Side-chain swaps in a minibinder against a DUF2087 protein

The target was a DUF2087 domain-containing protein from Zhihengliuella.

Target sequence: MSALDWRRLVAVLASQDQRTVFAHLLLGQDPGPALAEMKPKTRGKVRAALLASGVVEDDDGALTVRDGAFKEMLAASAPARREGIERFRNGRRIVQFPASPAERRELLEWVASEALEPGEQLDERGVNERLGEFHPDTALVRRYLVDHDLLRRSPDGSVYVRDAAN

Starting binder: QSAVEELKEILKEMLQQAKSEQDLYPIYQLIAEILEFADDDEVAQIFADILEMIAEAMAEFEEEEERRRRR

Predicted starting complex, target first:
């Protein structure tokens, strides 16, 4: 279970009953009175949801905030956890071009593999349409792909081909 | 205190990733409840500062949405 994503915490926060109990736990207060106001089925669901969140644990029958849980979430969500070309992109969008030629080639290899089929032939407009979701300056990306031999342009510029061997 | 400070840092990260007022509303509700139940002035001040940050972000989303409707 990938339990330590802040999105799981947000899901707990969306439920009034879960939010109330969680607030008491964060403050070091006894959640017993709030739990006692709930119907037994609801109380069981709240307890199960909090335990499944990854930040609450059962310590000798008492719910507590797990030691180190937030530190683990910070590490999981931090940009430094994204390594390699992941730090240069968000989803399919390029956020920064690497200064390192090796890293730039790696990012561009990913773009070519996602945007184009091996051996596919397109005109310039077709290439630009494929590249648009990756970066607003499609001409720049297209030029990079050609410069790195990931896309080949015909002598008259009318056709672009992604080599099948790449 | 340690858990509270770590939670503050998580909340800042959530604010950076939010894309709409609706992303922030559950967080706003939690902070409001923490403030309602807090019995320590230092803890209450930490979360009051966070609540102001969230409220400003929500107001910015609301203003942006209003401008988009007018255009």
């Amino acid at each position: 279970m990938s339990a330590l994503d802040w999105r799981r915490l947000v899901a707990v926060l969306a439920s009034q009953d879960q939010r109330t109990v969680f607030a008491h736990l964060l403050l070091g207060q006894d959640p017993g009175p709030a739990l006692a106001e709930m119907k037994p089925k609801t109380r069981g669901k709240v307890r199960a949801a909090l335990l499944a969140s990854g930040v609450v644990e059962d310590d000798d029958g008492a719910l507590t905030v797990r030691d180190g849980a937030f530190k683990e979430m910070l590490a999981a969500s931090a940009p430094a956890r994204r390594e390699g070309i992941e730090r240069f992109r968000n989803g399919r969008r390029i956020v920064q071009f690497p200064a390192s030629p090796a890293e730039r080639r790696e990012l561009l290899e990913w773009v070519a593999s996602e945007a184009l089929e091996p051996g596919e032939q397109l005109d310039e407009r077709g290439v630009n349409e494929r590249l648009g979701e990756f970066h607003p300056d499609t001409a720049l990306v297209r030029r990079y792909l050609v410069d790195h031999d990931l896309l080949r342009r015909s002598p008259d510029g009318s056709v672009y081909v992604r080599d099948a061997a790449n | 205190q340690s858990a509270v400070e770590e939670l503050k840092e998580i909340l800042k990260e959530m604010l950076q990733q939010a894309k709409s007022e609706q992303d922030l509303y559950p967080i706003y509700q939690l902070i409001a409840e923490i403030l309602e139940f807090a019995d320590d002035d230092e803890v209450a001040q930490i979360f009051a500062d966070i609540l102001e940050m969230i409220a400003e972000a929500m107001a910015e989303f609301e203003e942006e949405e209003e401008r988009r409707r007018r255009r």

All structures and outcomes here were computed rather than measured, so every binding effect is a prediction.

The first mutant was E6V+Q29E+I34F. Binder Glu6 had rested on target Phe70 and Lys71, Gln29 had hydrogen-bonded to target Arg19, and Ile34 had touched target Ala23 and Leu27. With these swaps, predicted binding fell sharply. No reliable pose emerged to show which was responsible, and the starting design remained the current lead.

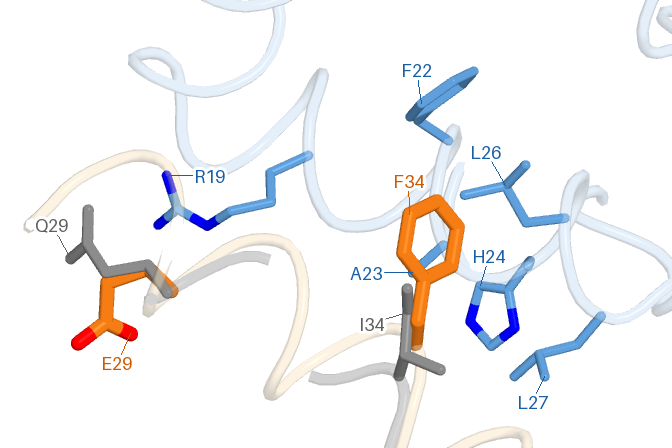
I34F and Q29E overlaid on the earlier pose near target Arg19, Ala23 and Leu27, with old side chains gray, new ones orange and target residues blue. Only one of the repeated predictions is pictured each time, with dashes for its possible hydrogen bonds; the text goes by what most predictions agree on, which may be fewer bonds.

I10F changed a residue on the binder's first helix that lay against target Phe70, Met73 and Leu74. Predicted affinity improved, and this mutant became the current lead. Phe10 kept those partners and added target Trp6, while the pose shifted and binder Leu30 left target Leu13. The larger ring probably filled this hydrophobic patch more completely.

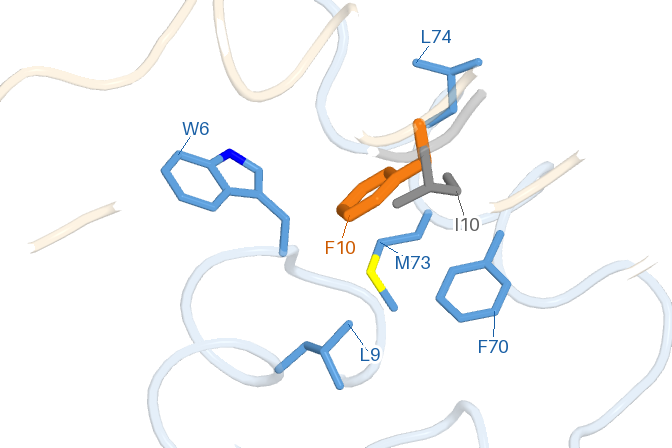
I10F, with the old binder overlaid on the new pose, near target Trp6, Phe70, Met73 and Leu74.

Next came E6Q+E33N+E64Q. Binder Glu6 had touched target Gly68, Phe70 and Lys71, while Glu33 and Glu64 had formed salt bridges with target Arg19 and Arg104, respectively. The combination was predicted to favor complex formation and was carried forward. Gln6 kept only target Phe70, Asn33 grazed the surface, and Gln64 had no consistent partner. In the shifted pose, binder Phe10 reached target Leu9 and Leu30 regained target Leu13. Better hydrophobic packing may have outweighed the lost salt bridges, though no single swap could be credited.

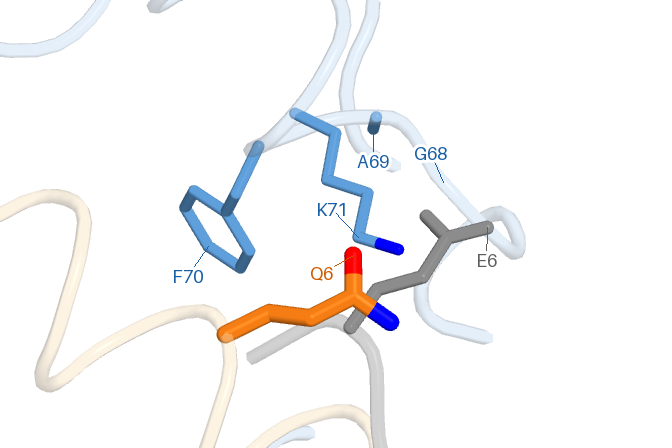
E6Q beside target Gly68, Phe70 and Lys71.

F37D replaced a ring on the binder's second helix that lay over target Thr20, Ala23 and His24, at a position with a backbone hydrogen bond to target Gln29. By the model's reckoning, this mutant bound far more weakly than the current lead. It found no dependable pose, plausibly because a short, charged aspartate could not replace the ring's broad packing surface.

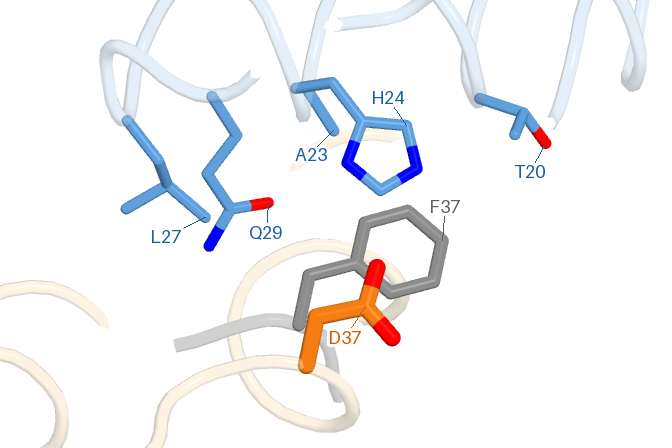
F37D overlaid on the earlier pose near target Thr20, Ala23 and His24.

In Q6L+E13S+N33Y, binder Gln6 had touched target Phe70, Glu13 had touched target Leu74, and Asn33 had brushed target Arg19, Thr20 and Ala23. Relative to the current lead, these swaps made a much poorer predicted binder. Its placement was uncertain, leaving the cause unresolved.

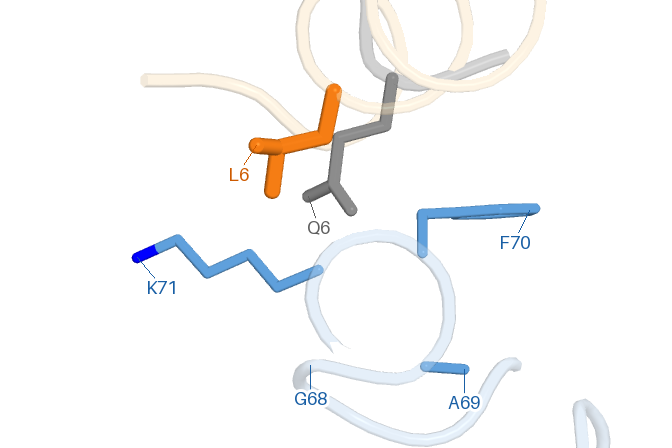
Q6L beside target Phe70 and Lys71.

Q17R altered a first-helix glutamine that both leaned on and hydrogen-bonded to target Trp6. With this swap, predicted binding went down. Arg17 lay against target Ser77 instead, and binder Pro26 lost target Ala14. The longer, charged side chain apparently could not reproduce glutamine's fit against the tryptophan.

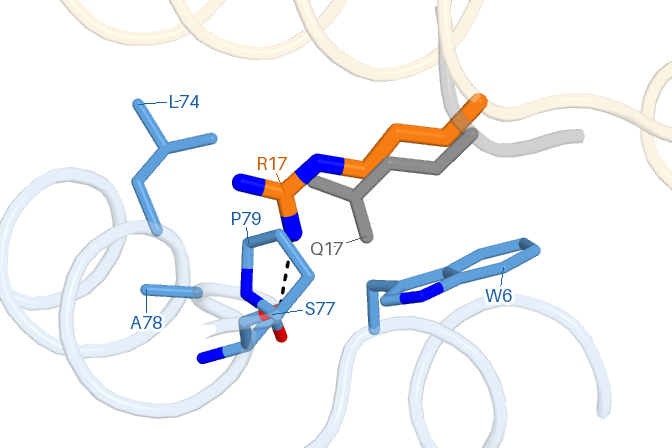
Q17R near target Trp6 and Ser77.

D23Y changed a second-helix aspartate that also touched target Trp6. Predicted affinity diminished versus the current lead. Tyr23 still met the tryptophan, but binder Gln17 no longer packed against it, suggesting that the bulky ring disturbed an existing fit.

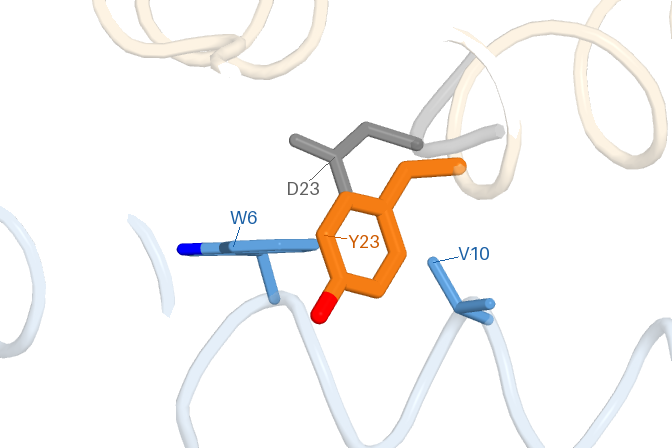
D23Y near target Trp6 and Val10.

Q17R+I34L+F37A altered the binder's contacts with target Trp6, with target Ala23 and Leu27, and with the patch around target His24, respectively. The combination was predicted to strongly disfavor complex formation, and no trustworthy pose resulted. Q17R alone had cost less, so one or both of the other swaps probably added to the loss.

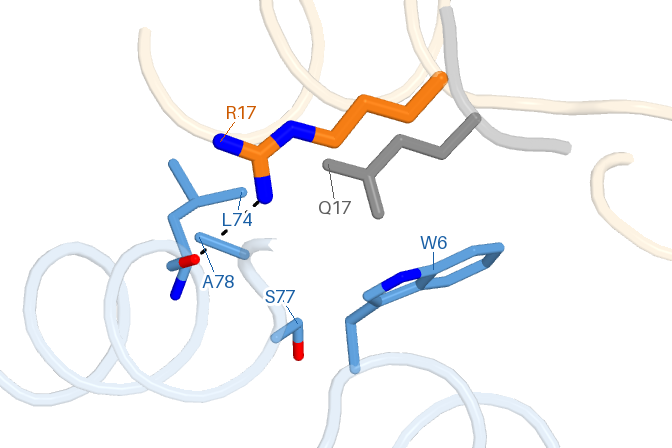
Q17R near target Trp6, Leu74 and Ser77.

D23A+I27K+L30M ran along the binder's second helix, where Asp23 had touched target Trp6, Ile27 target Val10, and Leu30 target Leu13, Phe22, Ala23 and Leu26. The model judged this mutant far weaker than the current lead and could not place it reliably. A lysine charge beside a nonpolar valine may have been costly, but that swap was not tested alone.

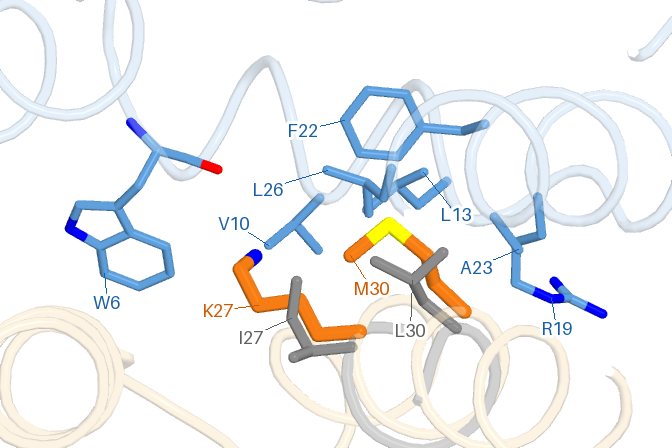
L30M and I27K overlaid on the earlier pose near target Val10, Leu13 and Phe22.

L30F enlarged the same binder leucine, seated among target Leu13, Phe22, Ala23 and Leu26. Relative to the current lead, it made a poorer predicted binder. Phe30 added target Arg19, and binder Gln6 gained a hydrogen bond to the backbone of target Lys71. However, binder Phe10 lost target Phe70 and Pro26 lost target Ala14, so the extra bulk seemed to loosen packing elsewhere.

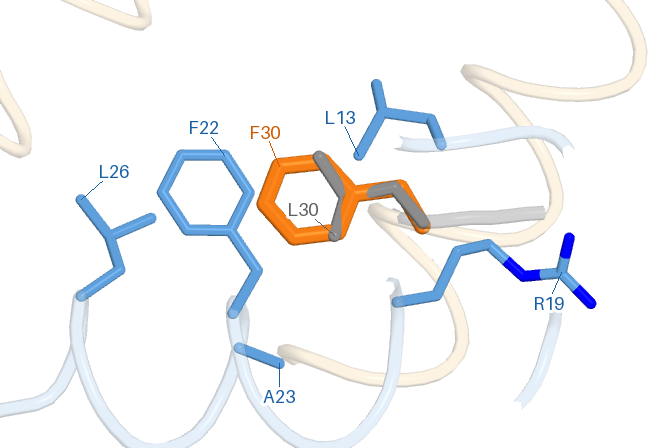
L30F among target Leu13, Arg19, Phe22, Ala23 and Leu26.

V4L lengthened a first-helix residue that only just reached target Leu26. With this swap, predicted binding went up, and the mutant became the current lead. Leu4 settled against target Leu26 and Leu27, while binder Gln6 gained target Lys71 and Ile34 gained target Leu26. The added reach probably closed a hydrophobic gap.

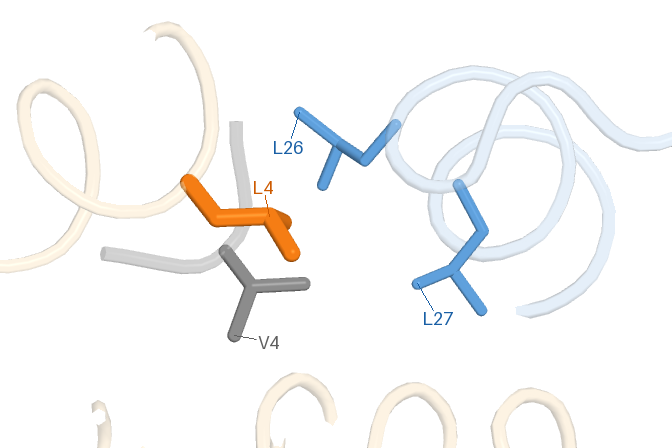
V4L beside target Leu26 and Leu27.

In L30I+A38E+E60I, binder Leu30 had occupied the patch around target Phe22, loop residue Ala38 had touched target Leu27, and Glu60 had formed a salt bridge with target Arg104. Predicted affinity dropped far below that of the current lead, with no credible pose. Altered branching, a charge beside leucine and the removed salt bridge were all possible causes.

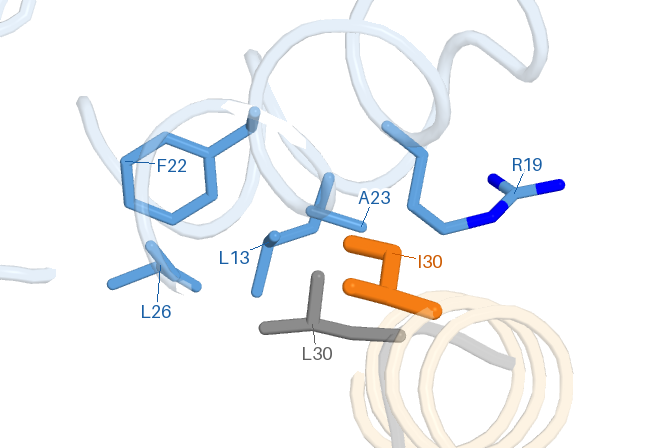
L30I overlaid on the earlier pose near target Leu13, Phe22 and Leu26.

I34L moved a branch in the binder side chain touching target Ala23, Leu26 and Leu27. The swap was predicted to strongly disfavor complex formation. Leu34 kept the same partners, but the pose shifted: binder Leu7 lost target Leu26 and Ala38 lost target Leu27, while other contacts formed. Isoleucine's shape may have mattered, although the contacts did not explain so large a loss.

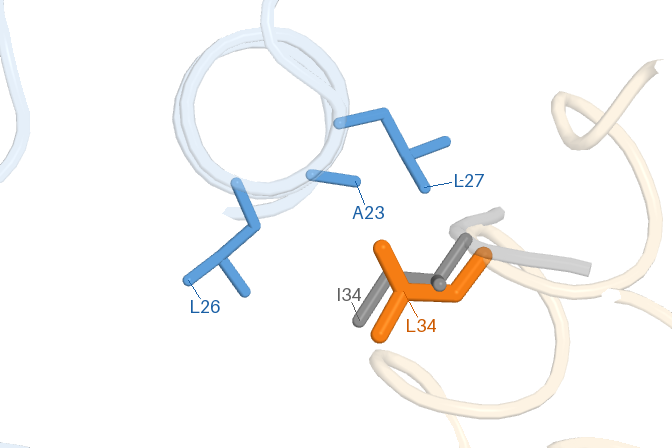
I34L beside target Ala23, Leu26 and Leu27.

L4A shortened the binder leucine covering target Leu26 and Leu27. By the model's reckoning, this mutant was a weaker binder than the current lead. Ala4 made no lasting contact, and the shifted pose's new contacts with target Arg81 evidently did not compensate. As with valine, the shorter side chain probably lacked reach.

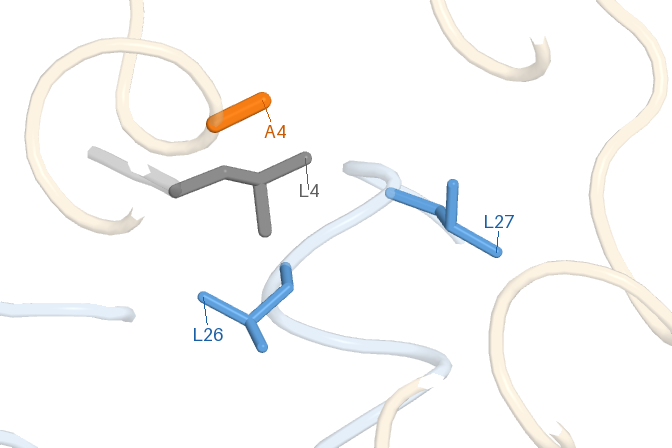
L4A beside target Leu26 and Leu27.

In Q6Y+L7I+F37H, binder Gln6 had touched target Lys71, Leu7 had bridged target Leu26 and Phe70, and Phe37 had covered target Thr20, Ala23 and His24. Relative to the current lead, the swaps made a far poorer predicted binder with no secure pose. This fitted a need for Phe37 without isolating it.

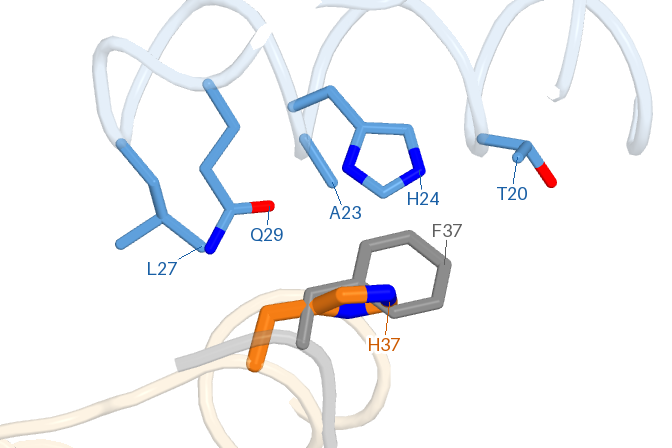
F37H overlaid on the earlier pose near target Thr20, Ala23 and His24.

L7F changed only the binder leucine between target Leu26 and Phe70. With this swap, predicted binding rose, and the mutant became the current lead. Phe7 kept both partners. As the pose shifted, binder Ala3 met target Val65, and Gln6 and Gln17 gained hydrogen bonds to target Asp67 and Ser77, respectively, though binder Leu30 and Ile34 left target Leu26. Aromatic packing against target Phe70 may have seated the first helix better.

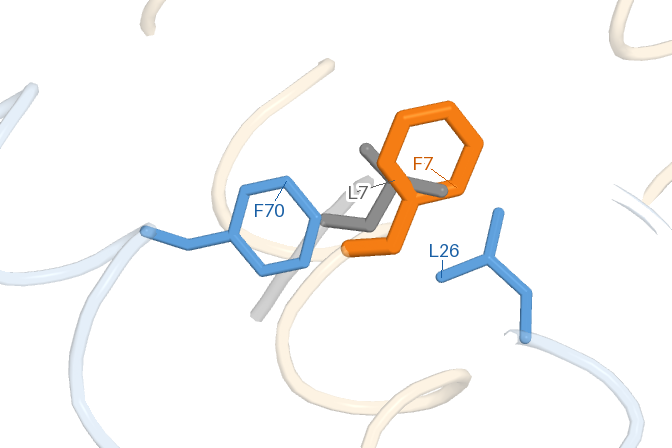
L7F beside target Leu26 and Phe70.

In Q17F+K19M+F37D, binder Gln17 had hydrogen-bonded to target Trp6 and Ser77, loop residue Lys19 had skimmed target Arg7, and Phe37 had covered the patch around target Ala23. Predicted affinity was greatly diminished versus the current lead. The pose moved, putting Phe17 against target Leu74, Ala78 and Arg81 and leaving Met19 and Asp37 with glancing contacts. Binder Phe10 also lost target Trp6. F37D had been damaging alone and probably contributed again.

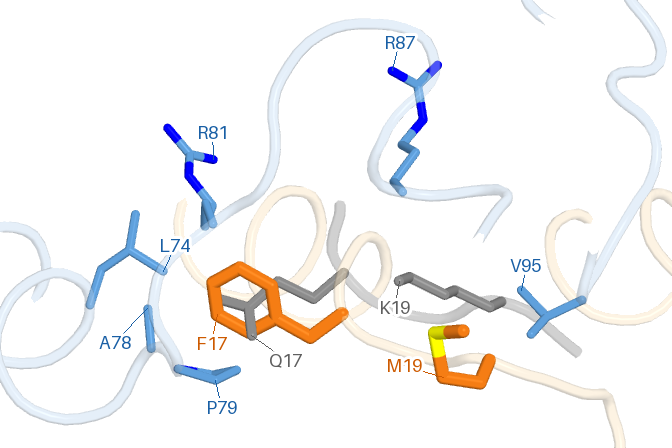
Q17F and K19M, with the old binder overlaid on the new pose, near target Leu74, Ala78, Arg81 and Arg87.

The best design carried V4L+E6Q+L7F+I10F+E33N+E64Q and was predicted to bind far better than the starting one.

Its sequence: QSALEQFKEFLKEMLQQAKSEQDLYPIYQLIANILEFADDDEVAQIFADILEMIAEAMAEFEEQEERRRRR

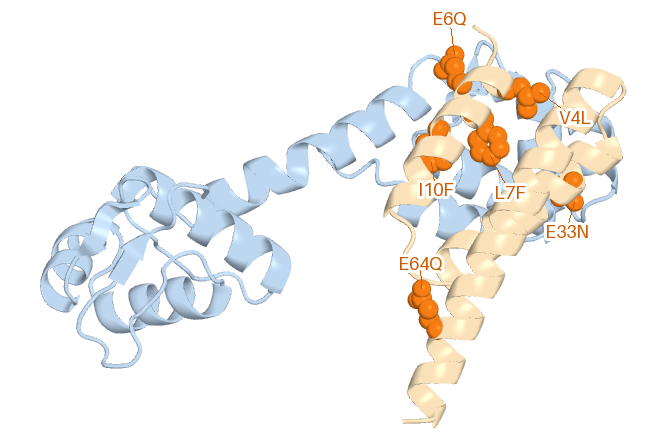
The whole final complex, with the target pale blue, the binder pale orange and side chains that differ from the start as orange spheres.

The predictions favored two binder helices covering a largely hydrophobic target surface. On the first, they favored leucine at position 4 to reach target Leu26 and Leu27, phenylalanines at 7 and 10 around target Phe70, and glutamine at 17 to hydrogen-bond with target Trp6. Neutral amides at 6, 33 and 64 were preferred to glutamates, but were tested only as a group.

On the second helix, the predictions favored keeping Leu30 against target Phe22, Ile34 against target Ala23 and Leu27, and Phe37 over target Thr20 and His24, with binder Pro26 and Ile27 covering target Val10. They argued against short side chains at 4, arginine at 17, added aromatic bulk at 23 or 30, aspartate at 37, and even the seemingly conservative leucine at 34.